Editing a helical minibinder against a PPOX class oxidoreductase

The starting design was a 94-residue minibinder that rested two of its helices against a bacterial PPOX class F420-dependent oxidoreductase of the TIGR03668 family.

Target sequence: MTAWEQALIADHRVARLATVDATGQPHVVPIVFAFDGSRLYTPIDAKPKRVGAYQLQRVRNIQANPHVAIVIDDYSEDWRQLAWVQIRGTARLVEAGPEHATGVALLHAKYSQYEAMPLHDRPIIVITPSRITGWSGEKTTGSRSGSGRGSREEQP

Starting binder sequence: SISEYYRIILSLLEKIKDLVKDNPAFVEAVERYERLVREKAESLDTEDLLYALAEVYLEARRSLSSKSELARVKELFIEIIKLLRRVSEARESQ

The two are predicted to dock like this:
Amino acid sequence: MTAWEQALIADHRVARLATVDATGQPHVVPIVFAFDGSRLYTPIDAKPKRVGAYQLQRVRNIQANPHVAIVIDDYSEDWRQLAWVQIRGTARLVEAGPEHATGVALLHAKYSQYEAMPLHDRPIIVITPSRITGWSGEKTTGSRSGSGRGSREEQP
Amino acid sequence: SISEYYRIILSLLEKIKDLVKDNPAFVEAVERYERLVREKAESLDTEDLLYALAEVYLEARRSLSSKSELARVKELFIEIIKLLRRVSEARESQ
């Protein structure tokens, strides 16, 4: 993973999380998240009851099929400034332990909104990347760097 | 090494105390956390240290009025979180 990909992930506050249900139907939602270089952490936004948290479509999907994808992107009308990162990996619900505590601490540091809704007593989603692909409009002319080898993809 | 990670963590806590020295109540909160770090270093129990650090950061947001001071403290807290993660990883690999 290149320095610019790491910066893009770290500097962004919203990502798009894709999960699939048991029939293969995609489900895509915006998420807040924290990234520590090896794991991505995203909270479950259900009310305090754990049963309510486990009823979310993305949670049901992850329990049935842990494979997920995440996209983080920059849009600009100057298309030379366009960039995105795709993270593919596996997701788990985590309720306790050092991994949970790490995610809670990072999420609380990144999003002050959790001061009123502490995360320590509810599960979070932890995503282990297996493949990270980056693309940048500035870097399509032969100066690509990073783990991903990309053909140019269409932007909206 | 694990002991080096804890040494760096303690030095970062000293930097935080110096940054916020005009707020003795928050300095005291950091000192309580520092004692917890020293107590838990032998057990390698990072979960309690991470949860406790999140509480100390909440206290920072309540008691520090300067936005730039809080931002600098946050940077140091994130460094400590990452070091505690490395302690957990080192423990698991032994």

Binder helix 3, from E47 to R61, ran along a largely helical stretch of the target between G97 and H120. Helix 4 lay beside it, bringing I78 and I81 against target L106 and extending R85 to a salt bridge with D36 in a target loop. All structures and binding effects described here were predicted, and none was measured.

1. For the binder carrying E47L and S88I, predicted association was strongly disfavored relative to the starting design, the first incumbent. E47 had hydrogen-bonded to the backbone of target G97, and both original residues had touched target P98. The variant could not be placed reliably on the target. Leucine cannot make that side-chain hydrogen bond, a possible cost, but the two edits were not separated.

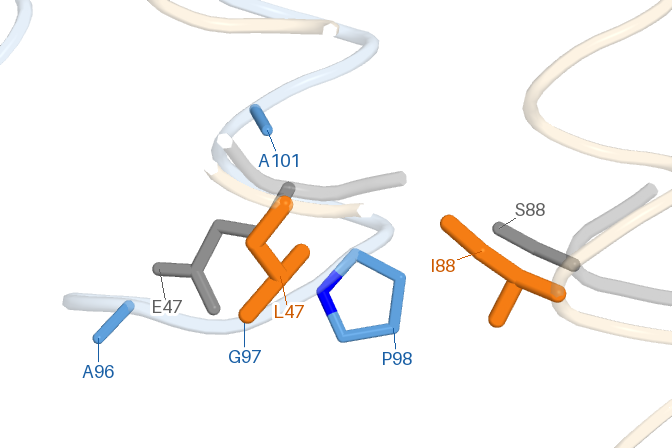
E47L and S88I near target A96, G97, P98 and A101, with old side chains gray, new ones orange and target residues blue. Here and below, any dashes link polar atoms that lie close in one sampled model; the description keeps to bonds found in a majority of the models.

2. The K74V variant was set against the incumbent, and its computed binding was far inferior. K74 had reached from helix 4 to hydrogen-bond with the backbone of target A109. Valine is short, nonpolar and less suited to a helix, any of which may have mattered, but no dependable binding geometry emerged.

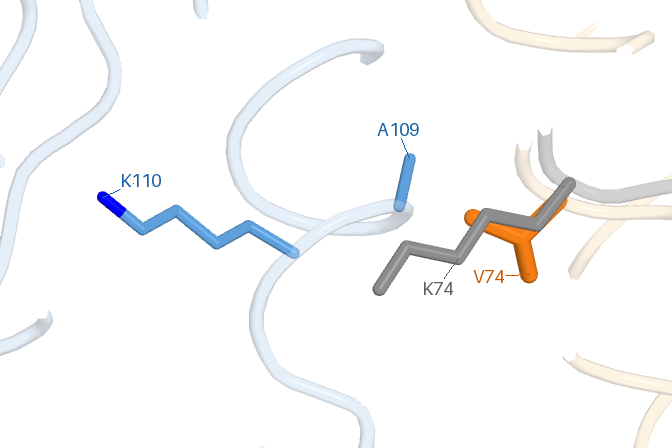
K74V beside target A109 and K110.

3. With R61I, the binder was expected to bind much less readily. R61 had lain against target S112 and formed a salt bridge with E115. Isoleucine kept only a contact with E115, suggesting that this position needed reach and positive charge.

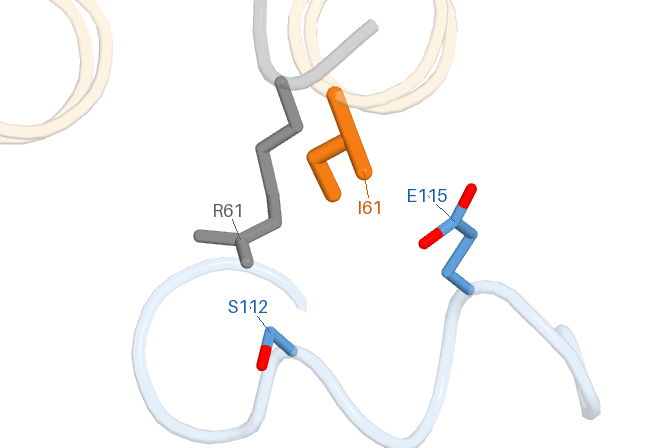
R61I beside target S112 and E115.

4. For the binder carrying K82L, modelled association was favored over the incumbent. The lysine, on helix 4, had made no lasting contact with the target, whereas leucine settled against target D36. A compact nonpolar side chain may have covered this surface better than a flexible charged one, even beside an acid. K82L was carried forward.

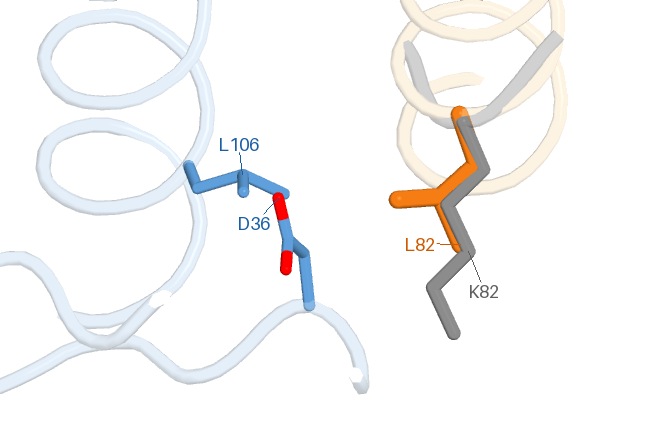
K82L with target D36 and L106.

5. The variant combining K74W and L82I was far inferior to the incumbent in predicted binding. Beforehand, K74 had only grazed target A109, and L82 had met target D36. No trustworthy placement was found afterward, so neither the bulky indole nor the β-branched isoleucine could be singled out.

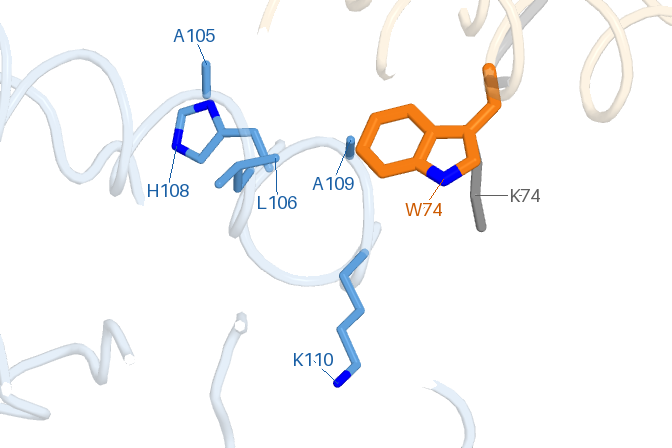
K74W, with the variant laid onto the earlier design's pose, near target A105, L106, H108, A109 and K110.

6. With L58M, the binder was predicted to bind more readily. Leucine on helix 3 had contacted target E115; methionine kept that contact and also reached target H108. Its longer, unbranched chain plausibly fitted better against the histidine ring. Although binder R85 lost its hydrogen bond to target S38, L58M joined K82L in the incumbent.

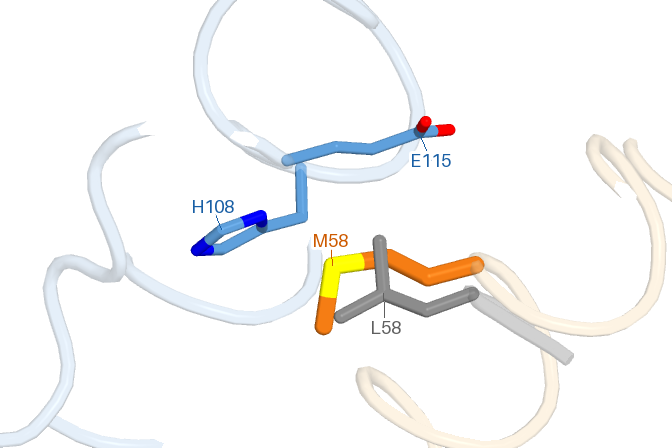
L58M with target H108 and E115.

7. For the binder carrying Y57M, computed association was on par with the incumbent. Tyrosine had rested against target H108 and A109, while methionine only brushed A109. Binder A54, a turn away on helix 3, gained contact with H108, perhaps compensating. The ring appeared dispensable, but the edit was not kept.

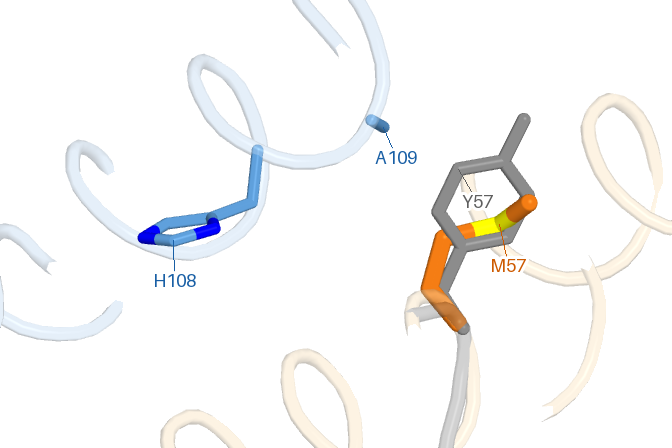
Y57M beside target H108 and A109.

8. The variant with A52G and L70F was compared with the incumbent, and its predicted binding was far inferior. Neither position held a target contact before or after, and binder Y57 even gained a hydrogen bond to the backbone of target A109, so the contacts did not explain the loss. Glycine may have destabilized helix 3, or phenylalanine may have disturbed the packing of helix 4.

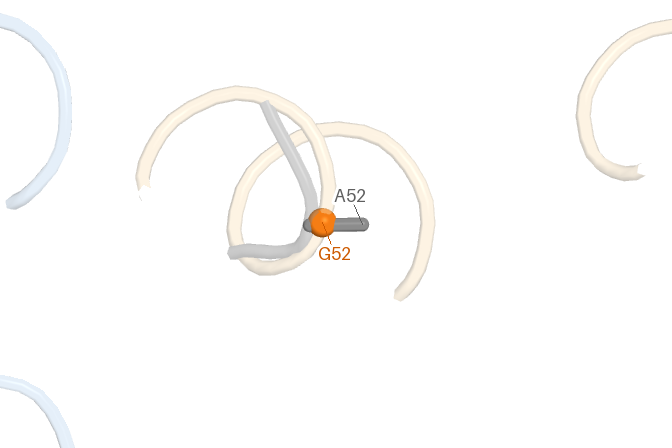
A52G, with no target residue close enough to be drawn.

9. With I78W and S88I, the binder was expected to bind far less readily. I78 no longer held a stable target contact in the incumbent, and tryptophan reached target L106 and A109; residue 88 touched target P98 either way. However, binder K74 now lay near target R13, a potentially repulsive pairing of positive charges. S88I had also appeared in the first variant, but was never tested alone.

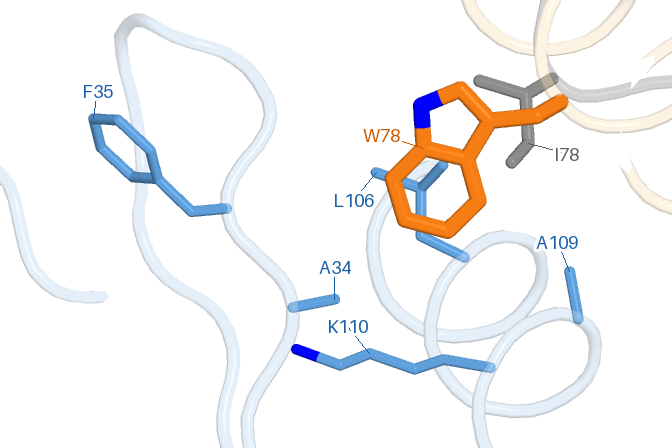
I78W among target A34, F35, L106, A109 and K110.

10. For the binder carrying R61K, predicted association was disfavored relative to the incumbent. Lysine preserved the contact with target S112 and the salt bridge with E115, while its hydrogen bond went to the backbone of target H108 instead of A109. The penalty was milder than for R61I, suggesting that charge supplied part of arginine's value and its broad guanidinium group supplied more.

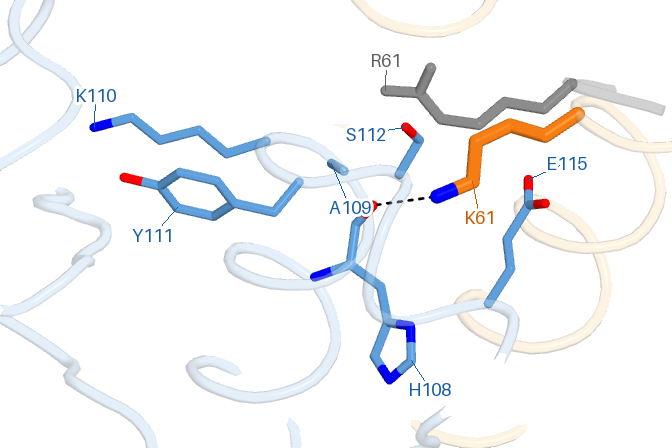
R61K with target H108 through S112 and E115.

11. The L82A variant was set against the incumbent, and its modelled binding was inferior. Leucine's contact with target D36 was by now marginal, and alanine made no persistent contact. Together with K82L, this suggested that nonpolar bulk was useful here even when it met the target only lightly.

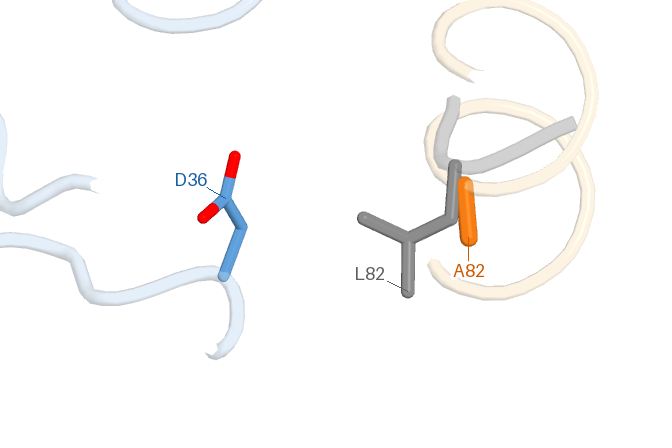
L82A near target D36.

12. With R85M, the binder was predicted to bind much less readily. Arginine had formed a salt bridge with target D36 and a hydrogen bond with Y41, although it also sat near the target's positively charged R39. Methionine lay against target D36 and T102. It may have fared poorly because it occupied this polar site without offering comparable polar bonds.

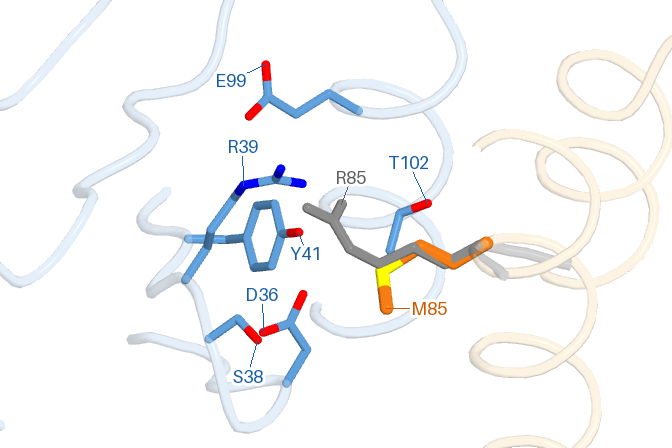
R85M among target D36, S38, R39, Y41, E99 and T102.

13. For the binder carrying Y51F, computed association was strongly disfavored. Removing the hydroxyl eliminated the hydrogen bond and the packing with target H100, though the ring still met target A101, V104 and H120. Binder A54 also lost contact with target A105, and binder M58 with target H108. The hydroxyl therefore seemed to help seat much of helix 3.

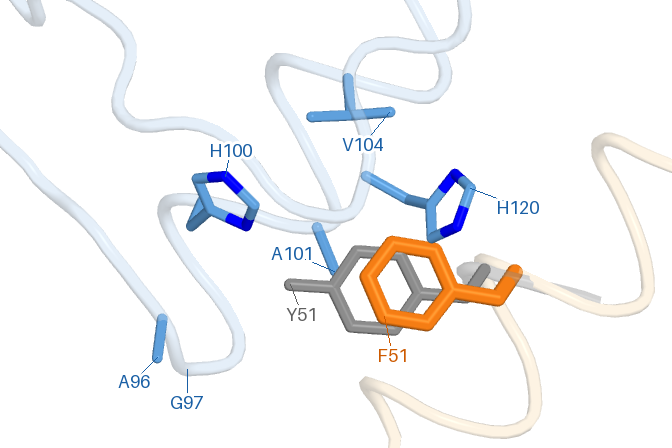
Y51F with target H100, A101, V104 and H120.

14. The variant combining Y57I and R85A was superior to the incumbent in predicted binding. Isoleucine retained contact with target A109 but not H108. Alanine gave up arginine's polar bonds, escaped its closeness to target R39 and just skimmed target T102. Elsewhere, binder A54, I78 and L82 gained contact with target H108, A109 and D36, respectively. Smaller side chains may have let the helices settle closer, as the bulkier M85 might not have, but neither edit could be credited alone. Both were carried forward.

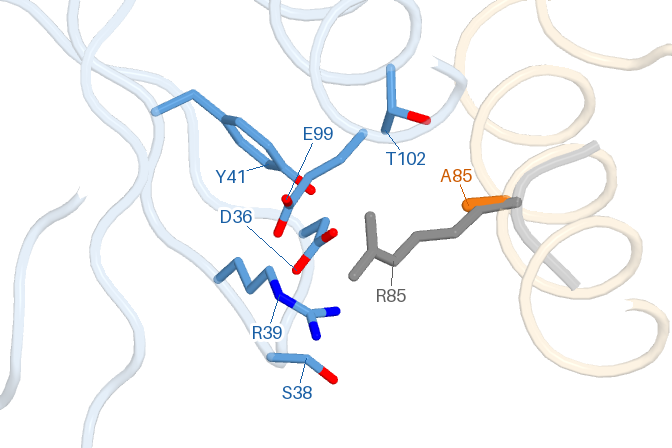
R85A among target D36, S38, R39, Y41, E99 and T102.

15. With E47I and L50F, the binder was expected to bind far less readily. Isoleucine still touched target G97 but lost the hydrogen bond to its backbone, while phenylalanine met target A101 and T102 as leucine had. Further along helix 3, binder Y51, A54 and M58 lost packing against target H100, A105 and H108, respectively. The missing bond, the larger ring or both may have shifted the helix.

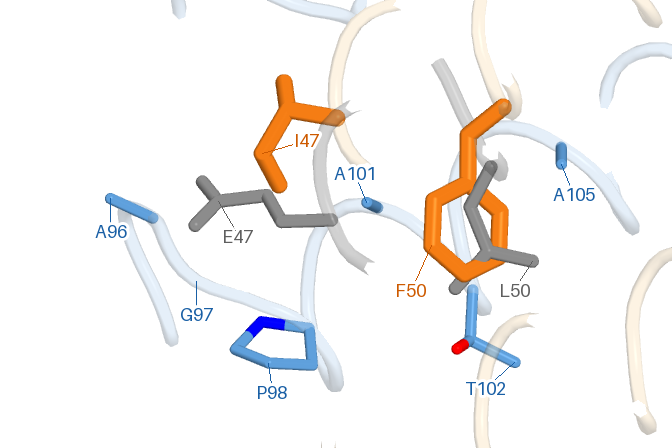
L50F and E47I near target G97, P98, A101, T102 and A105.

The best design overall was variant 14, which carried Y57I, L58M, K82L and R85A. Its predicted binding was far better than that of the starting design, and its interface was modelled with confidence.

Final binder sequence: SISEYYRIILSLLEKIKDLVKDNPAFVEAVERYERLVREKAESLDTEDLLYALAEVIMEARRSLSSKSELARVKELFIEIILLLARVSEARESQ

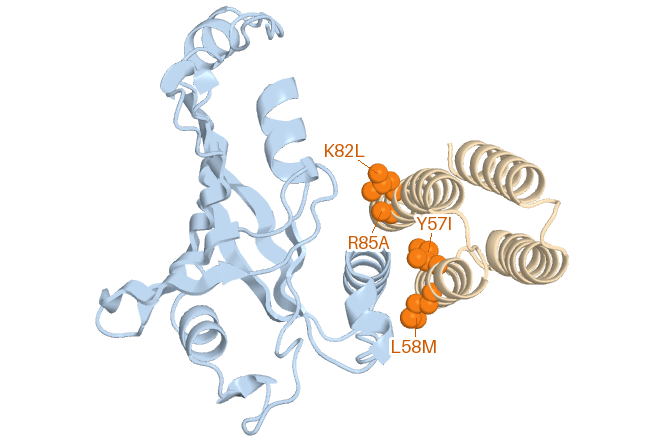
The whole final complex, with the target pale blue, the binder pale orange and the side chains that differ from the start shown as orange spheres.

Against this target, the predictions favored a close nonpolar fit held in place by specific polar bonds. On binder helix 3, they favored tyrosine at 51 for its hydrogen bond to target H100, and arginine at 61 for target E115 and the nearby backbone. Between these, methionine at 58 reached target H108, while position 57 did not require a ring. Binder E47 and L50, facing target G97 and A101, seemed worth preserving, although they were changed only in paired edits.

On helix 4, the predictions favored lysine at 74 for the backbone of target A109 and leucine at 82 against target D36 and L106. Binder I78 and I81 completed the nonpolar face, and E89 paired with target R39 in the final model. Alanine at 85 was favored in combination with isoleucine at 57. The changes to avoid, by these predictions, were methionine at 85, removal of the polar groups at 51, 61 or 74 and, more tentatively, glycine within helix 3 or large aromatic side chains at 50, 70, 74 and 78.